Editing a nanobody against a bacterial secondary thiamine-phosphate synthase enzyme

The target was a bacterial secondary thiamine-phosphate synthase enzyme.

Target sequence: MHETIYVDTPKGDSLTLITEQVQEVVRDNGIQSGICFLIVPHTTAAITINSYLDPETAQDIVNDVRRLVPTRTDFHHIFDTPADAAGHIKASLIGNNETVLIEEGNLVLGDSQGLFFYDFDGPRRRKVLVKIVKG

Starting nanobody, numbered sequentially along the chain: EVQLVESGGGLVQAGGSLRLSCAASGSIGKYVVMGWYRQAPGKQRVVVASIYRRGRITYSNSVKGRFTISRDNAKNTVYLQMNSLKPEDTAVYYCWLVTETVEYYWGQGTQVTVSS

Computed backbone of the complex, before any changes:
């Protein structure tokens, strides 16, 4: 059984800080120890762990990932838009899952670390699946 | 638009205490992180403490055990209780807030001066 978090994303490429939403799942289910699996069931979105404390880091991530995979019209993907084609590639590069330990009822993250939902084809109402294995 | 207003700074003797407060106005959303940064003369702005809406807290090593961050969600206000103050704590203290969409907001800063 899993829980679902919903994320309403703005237009374009964006990061959304979801650490507290995931921590709420852990707390509301009374989990003290275990492993938290986070799964993004979308082909144009991803999840990552990075700094929430450094104002420029999120901007640098979005800008530099966009530079690595710019929106182009020469993609072979023709079902939707060029932005959608670039989004599939970026989602594959970043990845669609994360794993976080749970100890004493808390996600185990470094002081500067936050969990970020990363959308490449916004605006969207997106999902994150949260699966906890007690242990 | 979000505005942050700090208060509580001032001059204090080493070993003394101060309590900073910071009120946020405007629509700040549900899942915001609030906290404090400080900037000593000639140095970079560095994190002091952060607090999530439901109480997850982080402190820098230099203040752990001496400073306490707390938050009143009904008033959208964050507090920093600073005990056992040292001259090295002398800095401009900035309230900050980051939204779930990773938008950062800063207060104007409040001066804390700790004399020996």
């Amino acid at each position: 059984m899993h829980e679902t978090i919903y994320v309403d994303t703005p237009k374009g490429d964006s990061l959304t800080l979801i650490t507290e939403q995931v921590q709420e799942v852990v707390r509301d289910n009374g989990i003290q120890s275990g492993i938290c699996f986070l799964i993004v069931p979308h082909t144009t979105a991803a999840i990552t762990i990075n700094s929430y404390l450094d104002p420029e880091t999120a901007q640098d991530i979005v800008n530099d990932v966009r530079r690595l995979v710019p929106t182009r019209t020469d993609f072979h993907h023709i079902f939707d838009t060029p932005a959608d084609a670039a989004g599939h590639i970026k989602a594959s590069l970043i990845g669609n899952n994360e794993t976080v330990l749970i100890e004493e009822g808390n996600l185990v993250l470094g002081d500067s670390q936050g969990l970020f939902f990363y959308d490449f084809d916004g605006p969207r109402r997106r999902k994150v699946l949260v699966k906890i294995v007690k242990g | 638009e979000v505005q942050l207003v700090e208060s509580g700074g001032g001059l204090v003797q080493a070993g003394g205490s101060l309590r900073l407060s910071c009120a946020a106005s405007g629509s700040i959303g549900k899942y915001v992180v609030m906290g404090w940064y400080r900037q000593a003369p000639g140095k970079q702005r560095v994190v002091v403490a952060s607090i999530y809406r439901r109480g997850r807290i982080t402190y820098s090593n230099s203040v752990k055990g001496r400073f306490t961050i707390s938050r009143d969600n009904a008033k959208n206000t964050v507090y920093l209780q600073m005990n056992s103050l040292k001259p090295e704590d002398t800095a401009v203290y900035y309230c900050w807030l980051v939204t779930e969409t990773v938008e950062y907001y800063w207060g104007q800063g409040t001066q804390v001066t700790v004399s020996s």

All structures and binding changes described here were predicted by computation, not observed in experiments.

The first step made Y104V in the binder's CDR3, where the tyrosine lay against target Y52 and P55 and hydrogen-bonded to the backbone of target Y52. Predicted binding was greatly reduced. The variant could not be placed reliably on the target, which suggested that valine was too small to replace the ring.

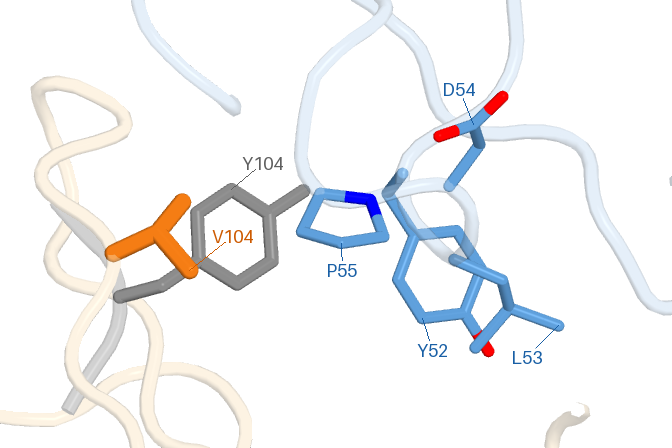
Y104V beside target Y52, L53, D54 and P55, with the old side chain gray, the new one orange and target residues blue. Throughout, dashed lines are the polar contacts of just the one model drawn; some don't hold up in repeat predictions, and the text doesn't count them.

T58Y changed a CDR2 threonine that rested on target D111. The modelled interaction got weaker. The tyrosine touched target L53 as well as D111, but binder Y31 lost its hold on target E20, Q21 and E24. The larger ring may have shifted the nanobody, at a cost that new contacts elsewhere did not repay.

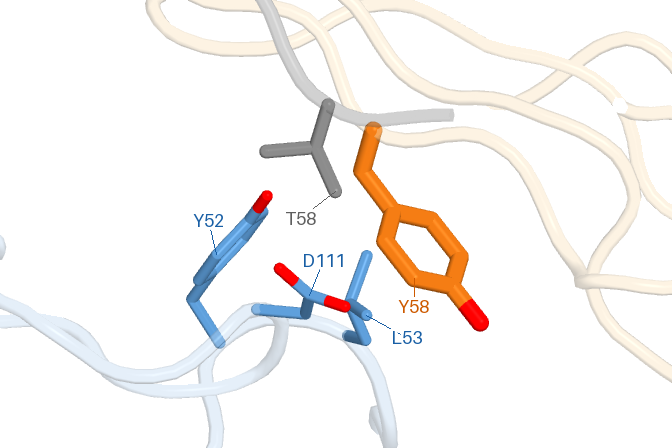
T58Y with target Y52, L53 and D111.

Y104H, again made on the starting design, replaced the CDR3 ring that met target Y52 and P55. Computed binding went down sharply. No dependable bound arrangement emerged, so the smaller, more polar histidine was probably an inadequate substitute on this surface.

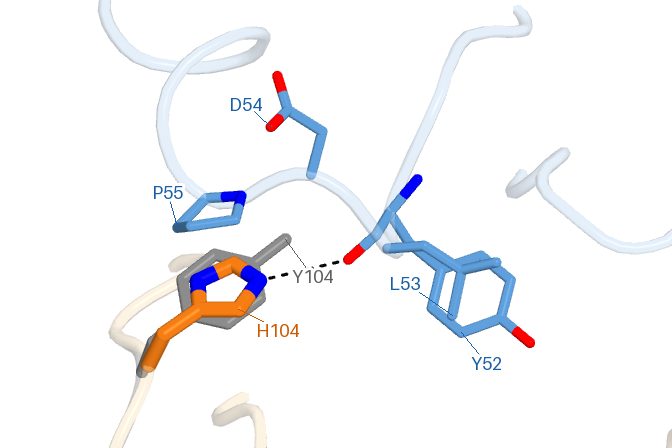
Y104H near the target loop from Y52 to P55.

In CDR1, V32K altered a valine that only grazed target E20. The variant was a far poorer predicted binder. Lysine also only grazed E20 and formed no salt bridge, while binder V33 gained contact with target Y52. These contacts did not explain the loss.

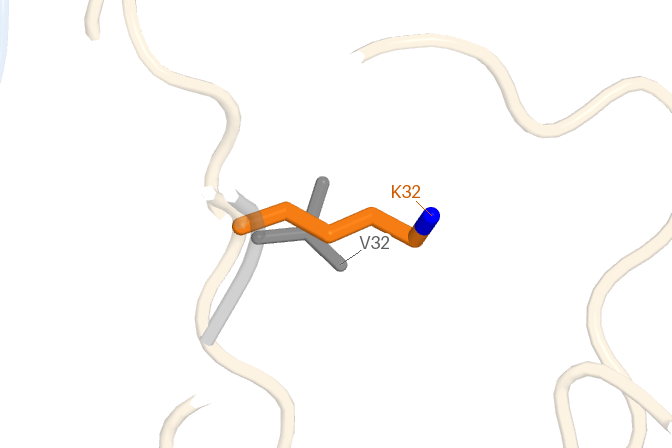
V32K, with no target residue near enough to be drawn.

Y52L replaced the binder's own Y52, a CDR2 residue lying against target T19 and E20. The modelled interaction got much weaker. Leucine touched target E20 and Y52 but not T19, and although CDR2 gained polar contacts, binder Y31 lost contacts with the target helix. A short, branched side chain may have fitted this space badly.

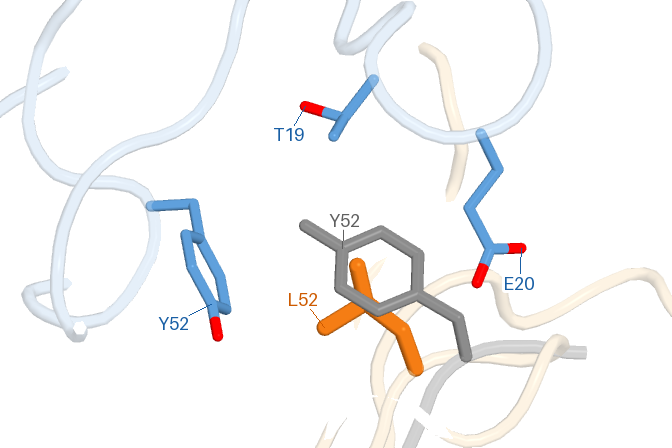
Binder edit Y52L among target T19, E20 and Y52.

The next step was R54L in CDR2. The arginine touched target E20 and formed a salt bridge with E24, but also lay against the positively charged target R27. Predicted binding was improved, and this variant became the parent. Leucine kept the backbone hydrogen bond to E20 and packed against E20 and E24, while binder K30 now paired with E24. Relief of charge repulsion was a likely reason, with the glutamates' carbon chains offering leucine a suitable surface.

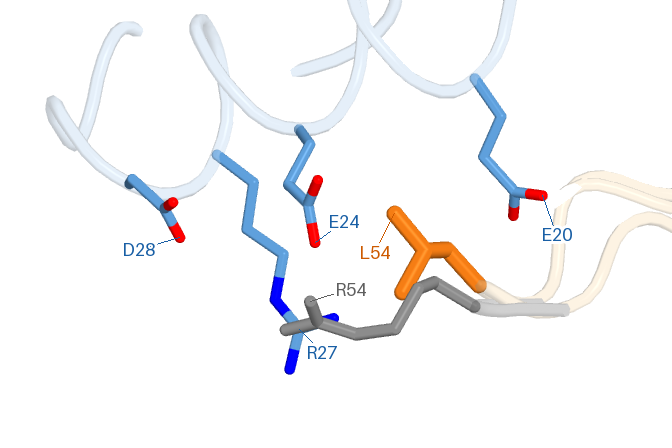
R54L with target E20, E24, R27 and D28.

V98L/E100Q changed two CDR3 residues. The valine scarcely reached target L17 and Y52, while the glutamate hydrogen-bonded to target Q21 and, backbone to backbone, to L17. Computed binding went up, and both edits were carried forward. Leucine settled against target L17 and Y52. Glutamine kept the earlier bonds, added another to the L17 backbone and touched target T16. Either fuller packing or the amide's ability to donate a hydrogen bond could have helped, but the step did not separate them.

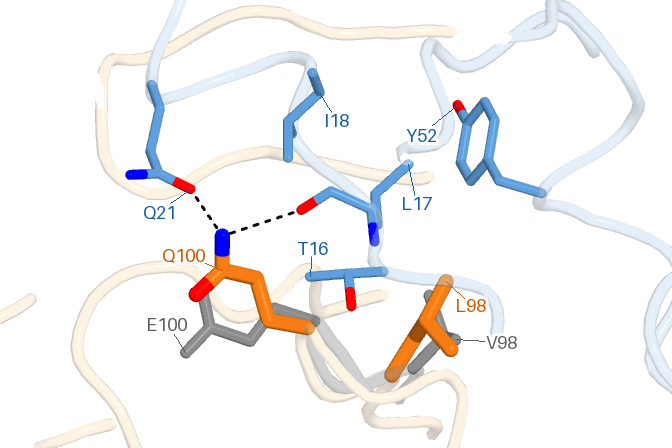
V98L/E100Q with target T16, L17, I18, Q21 and Y52.

Y31K replaced the CDR1 tyrosine that lay across target E20, Q21 and E24 and hydrogen-bonded to E24. The result was inferior to the parent by the score. Lysine touched only Q21, and the salt bridge from binder K30 to target E24 disappeared. Even beside acidic residues, a positive charge apparently could not replace the ring's broad coverage.

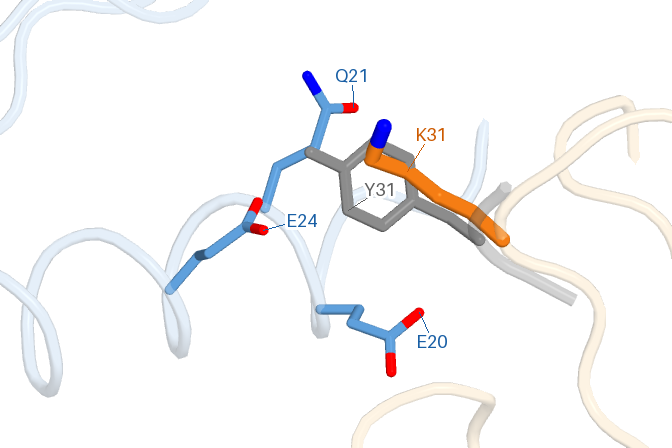
Y31K facing target E20, Q21 and E24.

Y31H/Y104F exchanged that same tyrosine on the helix, together with the CDR3 tyrosine that touched target P55 and bonded to the target Y52 backbone. Predicted binding was essentially unchanged, and the parent was retained. Histidine lay against target E20 and Q21 and hydrogen-bonded to E20, while phenylalanine covered target L53, D54 and P55. Neither hydroxyl seemed indispensable when rings remained, although one edit could have offset the other.

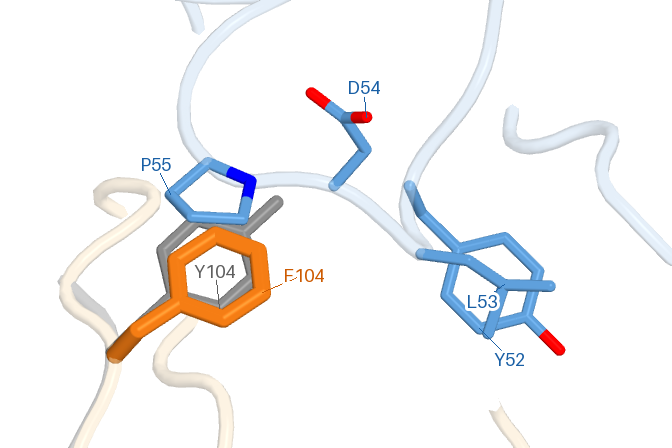
Y104F, one edit of the pair, with target Y52, L53, D54 and P55.

Y52M revisited the CDR2 tyrosine, which in this parent touched target T19, E20 and Y52. The variant was a better predicted binder and became the parent. Methionine kept all these partners, and binder T58 gained a hydrogen bond to the target D111 backbone, though some contacts elsewhere were lost. Its long, flexible chain probably adapted to the space while still reaching T19, which leucine had not done in the earlier parent.

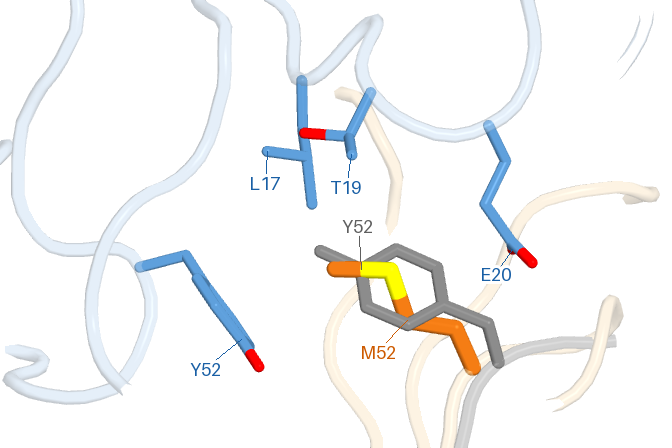
Binder edit Y52M with target L17, T19, E20 and Y52.

Y31L/Q100L replaced the CDR1 ring on target E20, Q21 and E24 and the CDR3 amide bonded to target L17 and Q21. Computed binding went down steeply. Binder L31 made no lasting contact, L100 kept only the backbone pairing with target L17, and binder K30 lost its salt bridge. Leucine's inability to form side-chain hydrogen bonds may have mattered at either site.

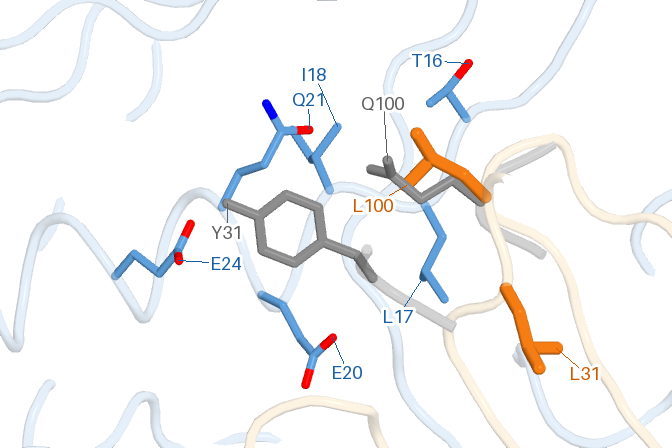
Y31L/Q100L with target T16, L17, I18, E20, Q21 and E24.

T101F enlarged a CDR3 threonine that just brushed target L15. The modelled interaction stayed about as strong, and the edit was not kept. Phenylalanine reached target P10 and T16, but this extra packing appeared to bring little net benefit.

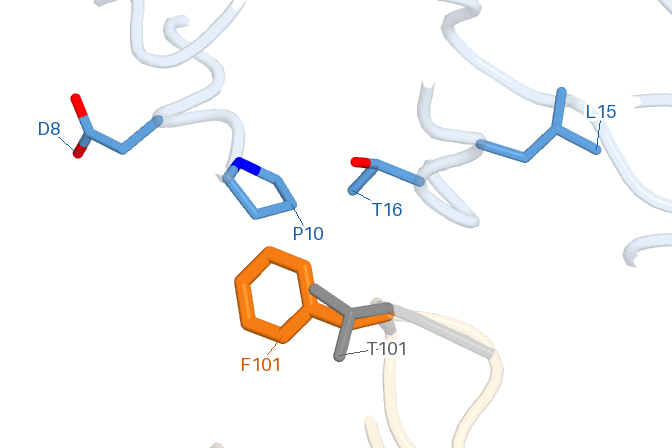
T101F near target D8, P10, L15 and T16.

V33M/T101P changed the same lightly engaged threonine along with a CDR1 valine resting on target Y52. Predicted binding was greatly reduced. Methionine still touched target Y52, proline met target P10, and binder V102 gained a backbone hydrogen bond with target L15. The contacts thus offered no explanation, though crowding by methionine or loop strain from proline was possible.

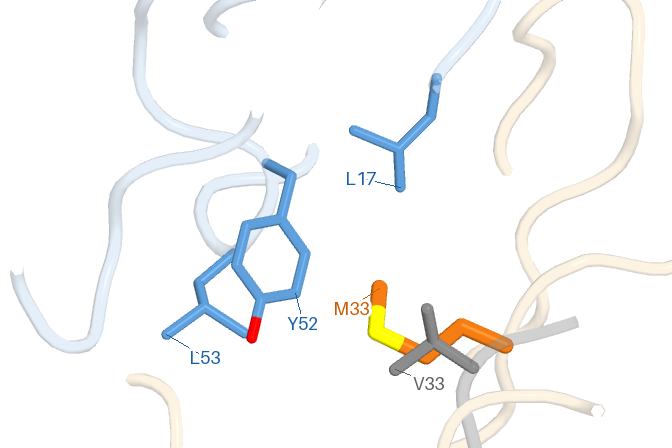
V33M, one edit of the pair, with target L17, Y52 and L53.

L98W replaced the CDR3 leucine that sat against target Y52. This gave a poorer predicted binder. Tryptophan additionally reached target D54, P55 and F116, but binder V102 lost its contact with F116 and binder Y104 lost its hydrogen bond to target Y52. The bulky ring seemed to gain its contacts at its neighbours' expense.

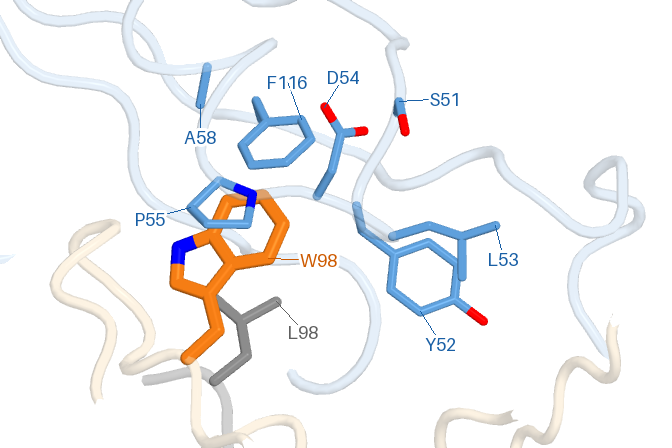
L98W among target residues including Y52, D54, P55 and F116.

Y31T/Y104H altered both the CDR1 tyrosine on target E20, Q21 and E24 and the CDR3 tyrosine on target Y52 and P55. The modelled interaction got weaker. Threonine hardly reached E20, and binder K30 lost its salt bridge. Histidine touched P55 and hydrogen-bonded to its backbone, with binder W106 also meeting that proline. Both smaller side chains probably covered the target less well, but their shares of the loss could not be separated.

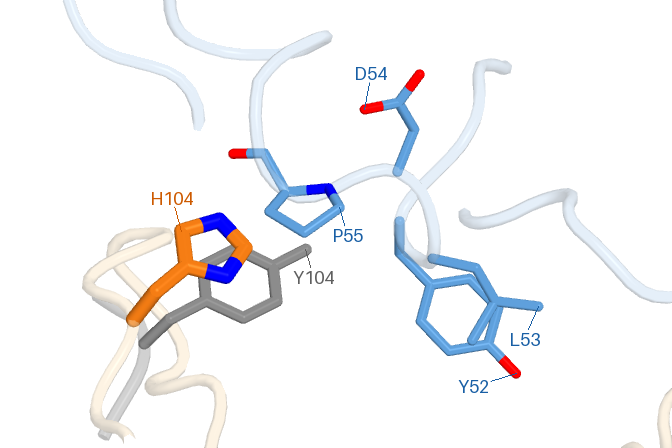
Y104H, one edit of the pair, with target Y52, L53, D54 and P55.

The best design overall carried Y52M/R54L/V98L/E100Q. It was a far better predicted binder than the starting nanobody, and its interface was modelled with confidence.

Final sequence: EVQLVESGGGLVQAGGSLRLSCAASGSIGKYVVMGWYRQAPGKQRVVVASIMRLGRITYSNSVKGRFTISRDNAKNTVYLQMNSLKPEDTAVYYCWLLTQTVEYYWGQGTQVTVSS

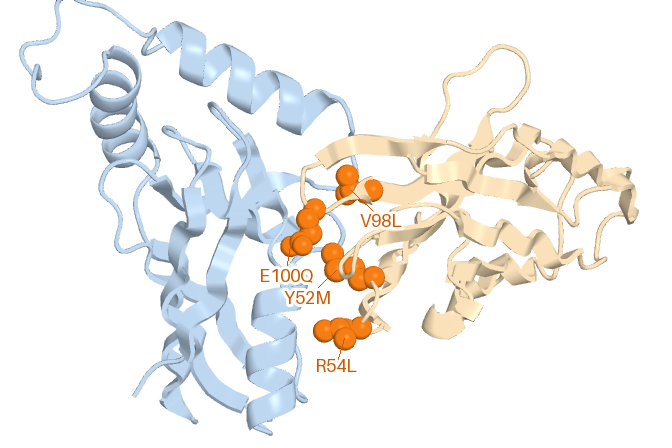
The whole final complex, with the target pale blue, the binder pale orange and side chains that differ from the start as orange spheres.

Along the target helix from T19 to R27, the predictions favored packing and hydrogen bonding over added positive charge. This meant a ring able to hydrogen-bond at binder position 31, flexible methionine at 52 and uncharged leucine at 54, with binder K30 supplying the salt bridge to target E24. In CDR3 they favored leucine at 98 against target Y52, together with glutamine at 100 bonded to target L17 and Q21. Position 104 was best served by a six-membered aromatic ring against target P55: tyrosine, or possibly phenylalanine.

The predictions argued against lysine at binder positions 31 and 32, arginine at 54 beside target R27, leucine at 52, and valine or histidine at 104. They also disfavored the pairs Y31L/Q100L, V33M/T101P and Y31T/Y104H. Large rings at 58 and 98 touched more of the target but reduced predicted binding, probably because they disturbed contacts the binder already made.